Fitting a nanobody to a Mucilaginibacter ORF6N domain-containing protein

This site on the ORF6N domain-containing protein from Mucilaginibacter posed a mixed chemical problem: a binder had to cover tryptophan, methionine and leucine side chains while accommodating nearby lysines and polar loop backbone. All structures and effects on binding here are a prediction model's presumably reasonable guesses, and none was measured.

Target sequence: MPSPQTLINLLTGKVFKIRGQVVVFDFDAAALYEVNIAVLHKAVTKHSQRFPNDFMFWLTPEEWQEIAEQISPGLSKTKLLPPLAFTNGGLFMLSSVLKGPRAAQVSVLIIESLFSYKKIIDTNR

Starting nanobody: QVQLVETGGGLVQPGGSLRLSCTASGFTISKYIMNWVRQAPGKGLEWLSGINWKDGIAYYADSVKGRFTISRDNAKNTLYLQMNSLQPDDTAVYFCAKSDYPGLYGDNVIEGIDYWGQGTQVTVSS

The two are predicted to dock like this:
Amino acid sequence: MPSPQTLINLLTGKVFKIRGQVVVFDFDAAALYEVNIAVLHKAVTKHSQRFPNDFMFWLTPEEWQEIAEQISPGLSKTKLLPPLAFTNGGLFMLSSVLKGPRAAQVSVLIIESLFSYKKIIDTNR
Amino acid sequence: QVQLVETGGGLVQPGGSLRLSCTASGFTISKYIMNWVRQAPGKGLEWLSGINWKDGIAYYADSVKGRFTISRDNAKNTLYLQMNSLQPDDTAVYFCAKSDYPGLYGDNVIEGIDYWGQGTQVTVSS
Repeated sequence: MPSPQTLINLLTGKVFKIRGQVVVFDFDAAALYEVNIAVLHKAVTKHSQRFPNDFMFWLTPEEWQEIAEQISPGLSKTKLLPPLAFTNGGLFMLSSVLKGPRAAQVSVLIIESLFSYKKIIDTNR
Repeated sequence: QVQLVETGGGLVQPGGSLRLSCTASGFTISKYIMNWVRQAPGKGLEWLSGINWKDGIAYYADSVKGRFTISRDNAKNTLYLQMNSLQPDDTAVYFCAKSDYPGLYGDNVIEGIDYWGQGTQVTVSS
């Protein structure tokens, strides 16, 4: 087995700030959870009561046009609808609606990240 | 039983307007992504517009942006497409469609559609 990875390592280059919130887009959340993106979307639609707006929201076309070009030129033209964005709460809530051991593993990584503080560095005193 | 019934199609002169309606039964449209798709004679399906279930943000294909407006009336369980500045190349059968999920990254929204209406003909001609 390769070394355990932190959530930060798994999400390097995949975290953005939209509307003042730190988010991960649906395609990267699906990759993190190792599920087909269609499975992820069906799960959130089926369990929509678990995803209030501060957990999950759609990007507007304007937001996506701006961000997608930063990621890769032309990316906004390869996806007809802008992606869903998941905040930390939404990313964690996916573990409750997706199945299998990977969902459990990801939930642990998220919780560890929340409690590490740090990126921690406040040591010494 | 899920059913989508489109109305409001017809013949209109270039530059004219039409409003299409789609009444749904068997499900609540505000809980799903709802779409308008058209098929011109001899052409494939073209996705035109969608409205999402969570926050009601509307999306449009470049070919209709600024001319068409999607909306819904949750009390009547009805989806609308207001079409303005119609031109002959807007002639097509127009379908109301329900999606469980948006198109995948790099994929067409049409792949996520699980129910289609029967379609209504729109003809733009002098």

Numbering is sequential along each chain, with no antibody scheme. Every mutation was made in the nanobody, always on the best design so far, the incumbent.

Trial 1 combined K54T and N108V. Lys54 in CDR2 had hydrogen-bonded to the target's Phe51 backbone and Asn53 and rested against Met56, while Asn108 in CDR3 grazed target Leu80. Predicted binding was far weaker. The nanobody could not be placed reliably, perhaps because threonine lacked the reach for those bonds.

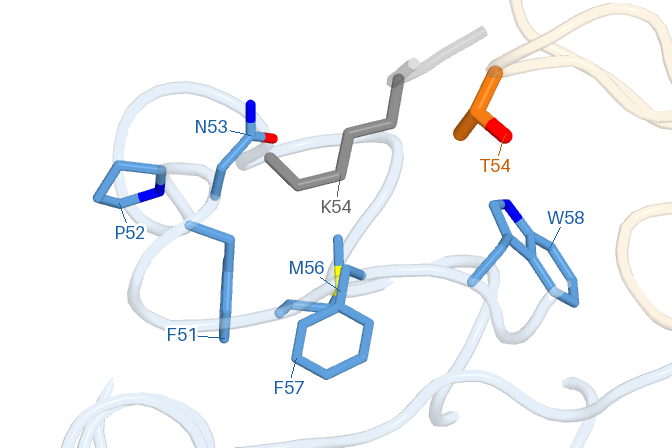
K54T near target Phe51, Asn53 and Met56, with the old side chain gray, the new one orange and target residues blue. Each close-up shows one of several predicted models, with close polar atoms joined by dashes; the discussion ignores those that don't recur across predictions.

Trial 2 made D100R and L104F in CDR3, where Asp100 had brushed target His41 and Thr45 and Leu104 lay against target Ile37. The variant came out far behind in the prediction, without a credible pose. A positive charge near target Lys42 may have contributed.

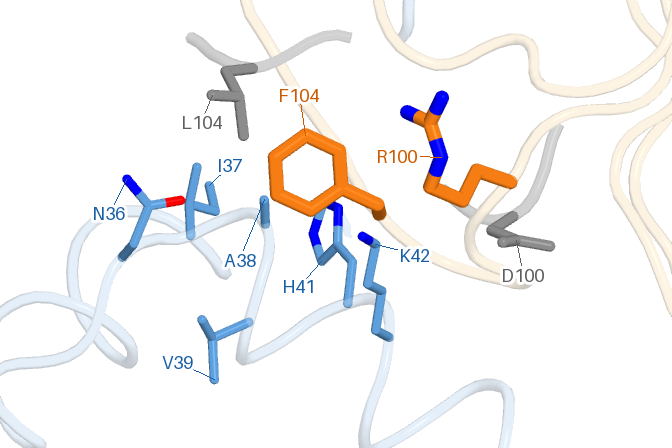
D100R and L104F laid onto the earlier pose, near target Ile37, His41 and Lys42.

Trial 3 introduced Y101P and P102G, also in CDR3. Tyr101 had contacted target Ala38 and His41, and Pro102 target His41, Trp58 and Leu81. Predicted binding improved, and this became the incumbent. Pro101 sat against Lys42 and Thr45 on the target helix, while Gly102 made only glancing contact. Binder Tyr105 replaced Leu104 on target Ile37, and framework Trp47 left target Leu81. Moving the rigid proline and adding a flexible glycine probably helped the loop follow the helix.

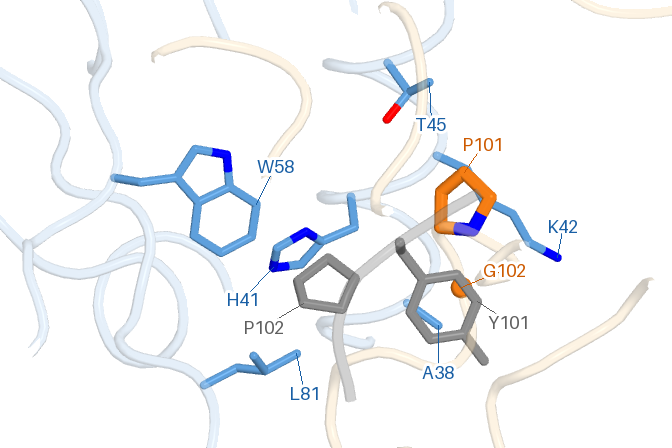
Y101P and P102G beside target His41, Lys42, Thr45 and Trp58.

Trial 4 paired Y32G in CDR1 with I57Q in CDR2. Tyr32 had skimmed target Thr45, and Ile57 leaned on target Thr60. The pair was far inferior by the score. No dependable complex emerged; losing either a loop-supporting ring or a nonpolar contact could have been responsible.

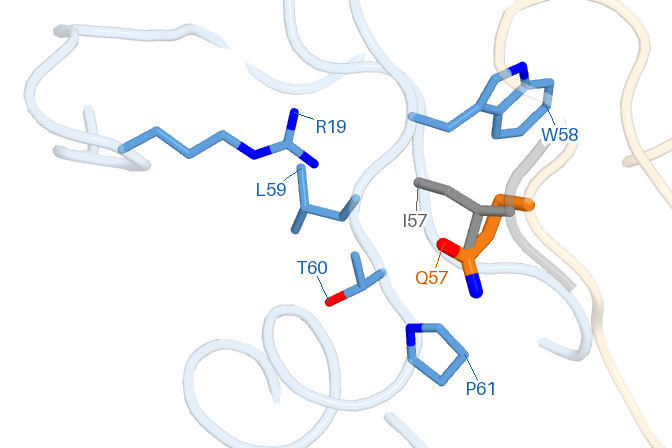
I57Q near target Trp58, Thr60 and Pro61.

In trial 5, I33L in CDR1 and N52Q in CDR2 changed two residues that lay against target Trp58. The result was far superior by the score and became the incumbent. Gln52 stayed on Trp58, Leu33 only grazed target Leu81, and binder Trp53 gained target Val44. The binder also lost Tyr59's hydrogen bond to the target's Leu59 backbone and Val109's contact with target Leu80. Better seating around Trp58 seemed plausible, but the contacts did not explain so large a gain.

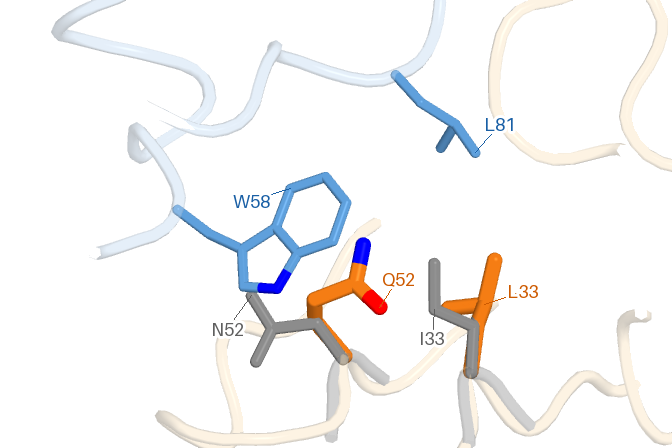
I33L and N52Q with target Trp58 and Leu81.

Trial 6 enlarged two rings through Y59W and Y105W. Tyr59 in CDR2 had covered target Pro61, Leu81 and Pro82, and Tyr105 in CDR3 target Ile37. Predicted binding was greatly reduced. Trp59 lost Pro82 and Trp105 scarcely reached Ile37, suggesting that the bigger rings fitted these patches poorly.

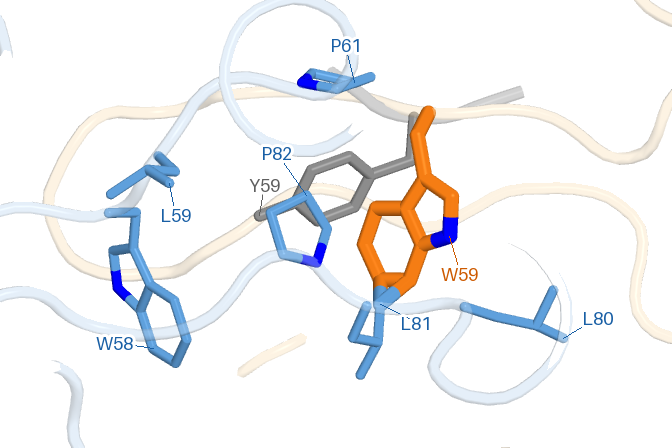
Y59W beside target Pro61, Leu81 and Pro82.

Trial 7 tried K54G and P101D, replacing the lysine bonded to target Phe51 and Asn53 and the proline on target Lys42 and Thr45. It came out far behind in the prediction. Gly54 made no lasting contact, Asp101 kept only Lys42, and binder Trp53 shifted from target Ser48 toward Leu84. Any charge attraction to Lys42 apparently failed to offset the losses.

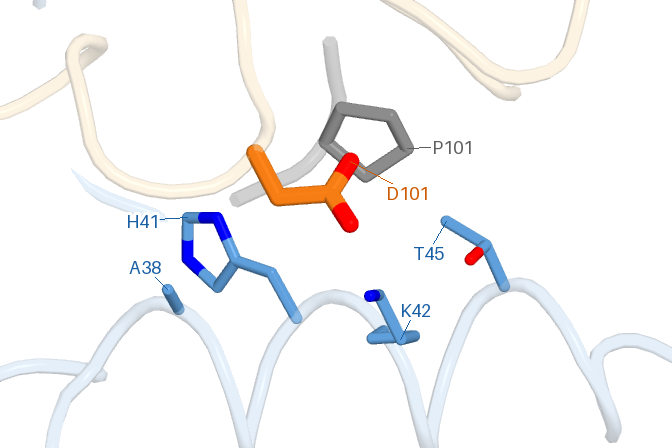
P101D near target Lys42 and Thr45.

Trial 8 made G102A and L104F. Gly102 had brushed target Ala38 and Lys42, while Leu104 no longer had a steady partner. Predicted binding was weaker. Ala102 pressed against Ala38 and Phe104 found no partner, so the cost may have been lost backbone freedom or an exposed ring.

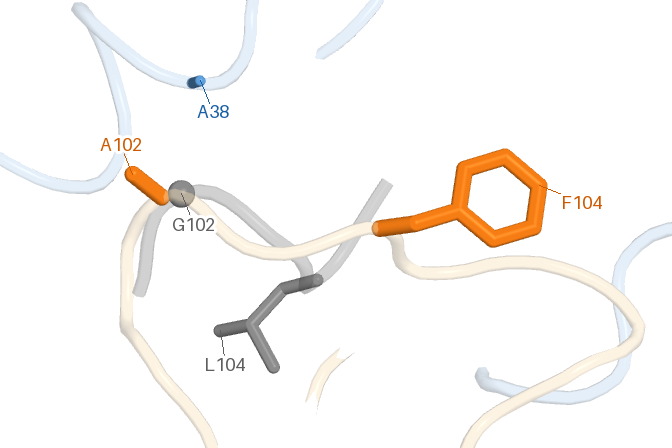
G102A and L104F near target Ala38, with the old binder laid onto the new pose.

Trial 9 brought in W53M and Y59M. Trp53 had spanned target Val44, Thr45, Ser48, Met56 and Trp58, and Tyr59 the target's proline and leucine patch. By the score, the variant was far inferior. Met59 retained its partners, but Met53 kept only Trp58, and neighboring Lys54 lost its packing. Despite new contacts elsewhere, a slender chain probably could not replace an indole bridging helix and strand.

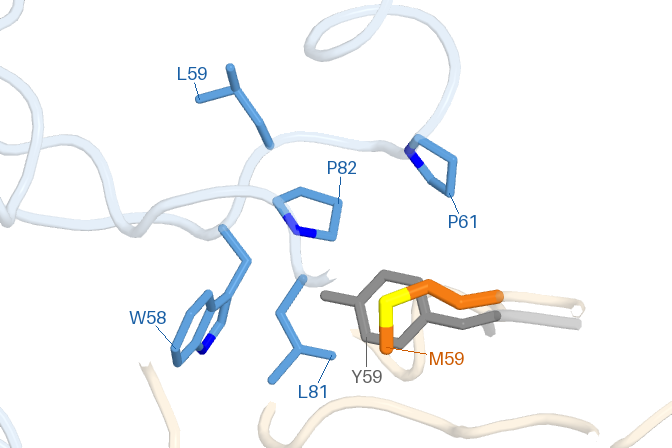
Y59M with target Pro61, Leu81 and Pro82.

Trial 10 used Q52Y and G102F, at the glutamine on target Trp58 and the glycine beside target Ala38. Predicted binding was much weaker, and the pose became uncertain. Two added rings may have crowded the interface.

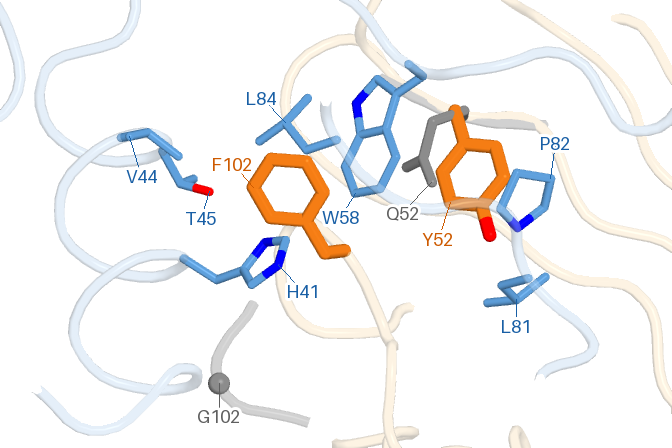
Q52Y and G102F laid onto the earlier pose, near target His41, Trp58 and Leu81.

Trial 11 combined K31L and K54Y. Lys31 in CDR1 had grazed target Thr45, and Lys54 held the target's Phe51 to Asn53 loop. Predicted binding was reduced. Leu31 remained peripheral, while Tyr54 hydrogen-bonded to the target backbone at Pro52, Asn53 and Met56. These bonds seemingly did not compensate for losing the Phe51 bond, two positive charges and binder Trp53's contact with target Ser48.

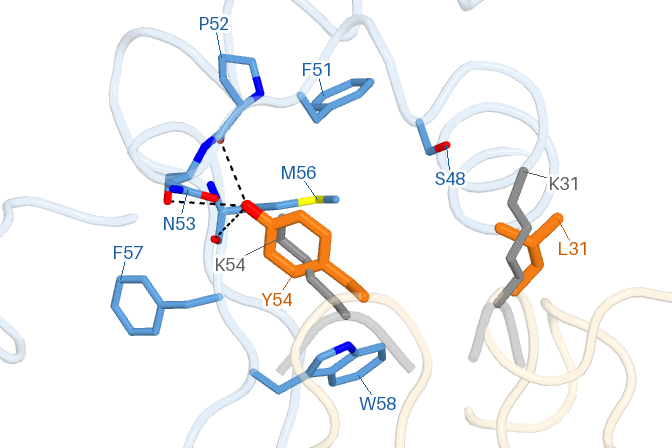
K31L and K54Y near target Ser48, Pro52, Asn53 and Met56.

Trial 12 made K31R and D55L. Lys31 had lightly touched target Thr45, and Asp55 in CDR2 had skimmed target Asn53, Phe57 and Trp58. The prediction put this pair far behind. Arg31 still only grazed Thr45, Leu55 settled against Asn53, and binder Tyr59 regained its bond to target Leu59, so the contacts left the loss unexplained.

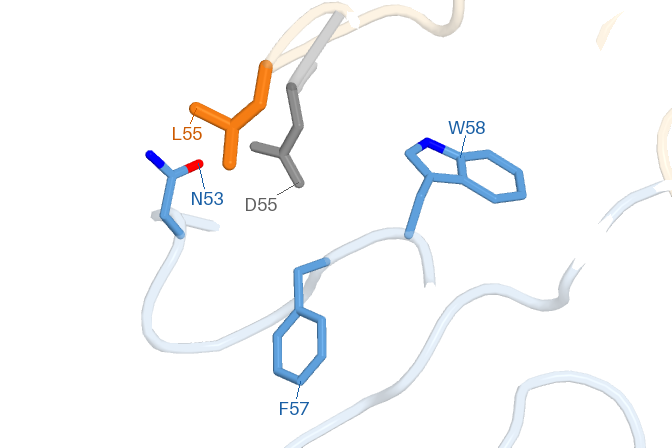
D55L beside target Asn53, Phe57 and Trp58.

In trial 13, Q52W and K54T replaced the glutamine on target Trp58 and the lysine bonded to target Phe51 and Asn53. Predicted binding was sharply reduced. As in the earlier trial containing K54T, no reliable pose formed, although the bulk of Trp52 could also have mattered.

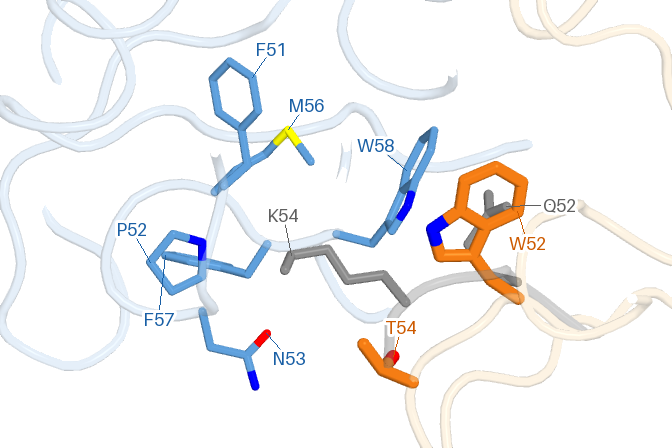
Q52W and K54T laid onto the earlier pose, near target Phe51, Asn53 and Trp58.

Trial 14 paired Y59L with G102F. Tyr59 had lain across target Pro61, Leu81 and Pro82, with Gly102 just reaching the target helix. The variant was far inferior by the score. Leu59 lost Leu81, and although Phe102 reached target His41, Trp58 and Leu84, binder Pro101 left target Lys42 and binder Trp53 left target Ser48. The new ring may have displaced more useful contacts.

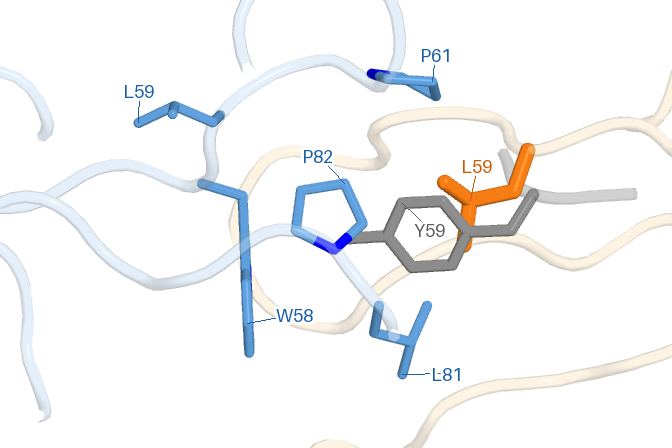
Y59L near target Pro61, Leu81 and Pro82.

Trial 15 tested A58Q in CDR2 with G102Q. Ala58 had brushed target Pro61, and Gly102 target Ala38 and Lys42. Predicted binding was far weaker. Gln58 added no contact, and Gln102 took over Lys42 from binder Pro101, again suggesting that a large side chain here disturbed the loop.

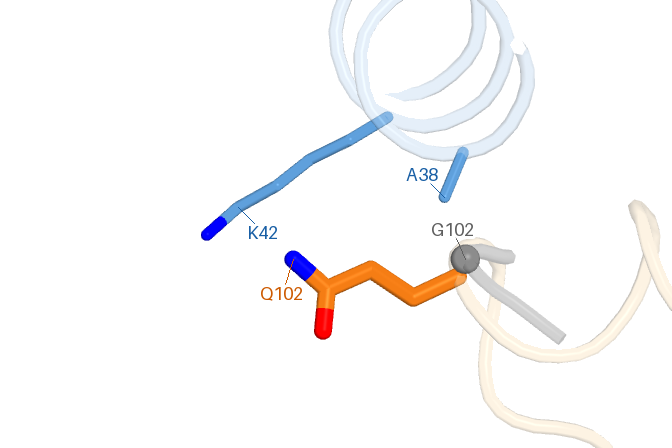
G102Q beside target Ala38 and Lys42.

Trial 16 applied W53S and K54V to the neighbors that covered target Met56 and reached out to its Val44 and Phe51. They came out far behind in the prediction, with no trustworthy pose. Both replacements were probably too short to supply the same packing and hydrogen bonds.

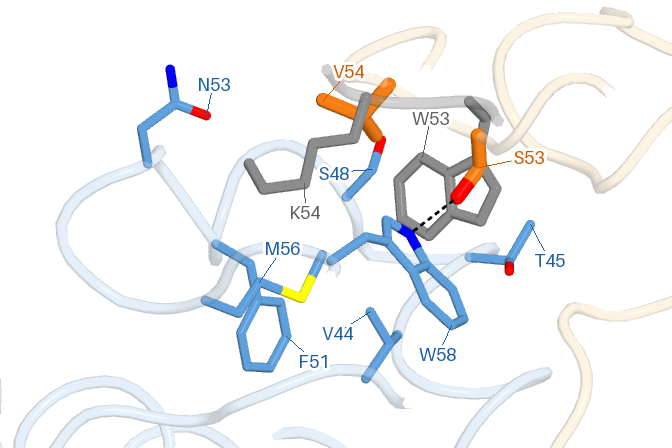
W53S and K54V near target Val44, Ser48, Phe51 and Met56.

Trial 17 made Q52M and Y59S, where Gln52 had rested on target Trp58 and Tyr59 on target Pro61, Leu81 and Pro82. The result was inferior by the score. Met52 kept Trp58 and added Leu81, but Ser59 only skimmed its patch, so the missing ring was the likelier cost.

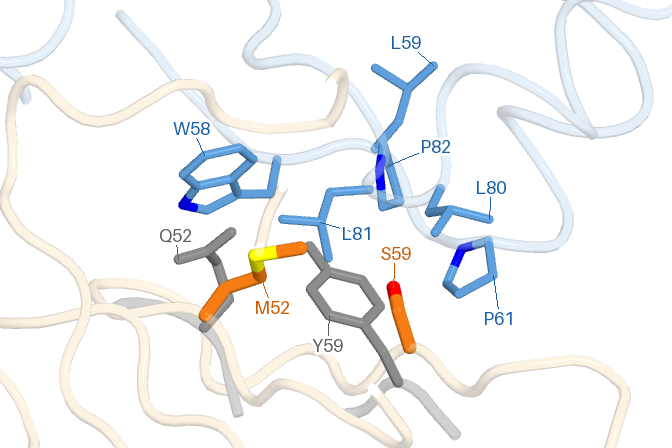
Q52M and Y59S with target Trp58, Pro61, Leu81 and Pro82.

The best design was the incumbent from trial 5, carrying I33L, N52Q, Y101P and P102G. It came out far ahead of the start in the prediction, with a moderately confident interface.

Final nanobody: QVQLVETGGGLVQPGGSLRLSCTASGFTISKYLMNWVRQAPGKGLEWLSGIQWKDGIAYYADSVKGRFTISRDNAKNTLYLQMNSLQPDDTAVYFCAKSDPGGLYGDNVIEGIDYWGQGTQVTVSS

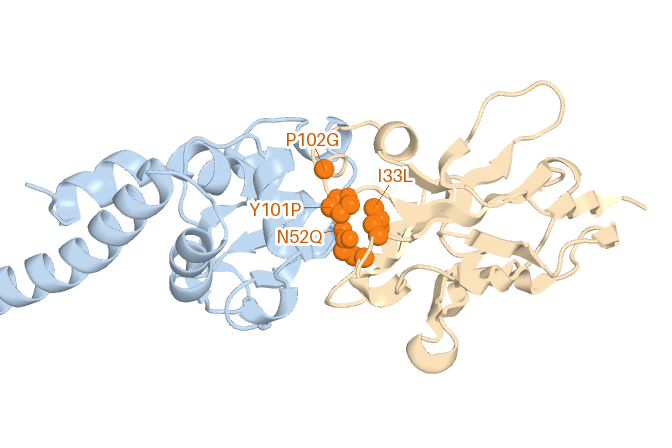
The final complex, with the target pale blue, the binder pale orange and side chains that differ from the start as orange spheres.

The predictions favored an interface centered on the binder's CDR2: Gln52 against target Trp58, a broad aromatic Trp53 between helix and strand, and a long hydrogen-bond donor, Lys54, reaching target Phe51 and Asn53. Nonpolar Ile57 covered target Trp58 and Thr60, and the Tyr59 ring covered target Pro61, Leu81 and Pro82, with binder Trp47 and Val109 also on Leu81. In CDR3, they favored Pro101 against the target helix, followed by Gly102, with Tyr105 on target Ile37.

They disfavored shortening binder residues 53 or 54, placing large rings at 52, replacing Tyr59 or adding a side chain at 102, even when new contacts appeared. Because the mutations always came in pairs, each of these single-position preferences remains an inference.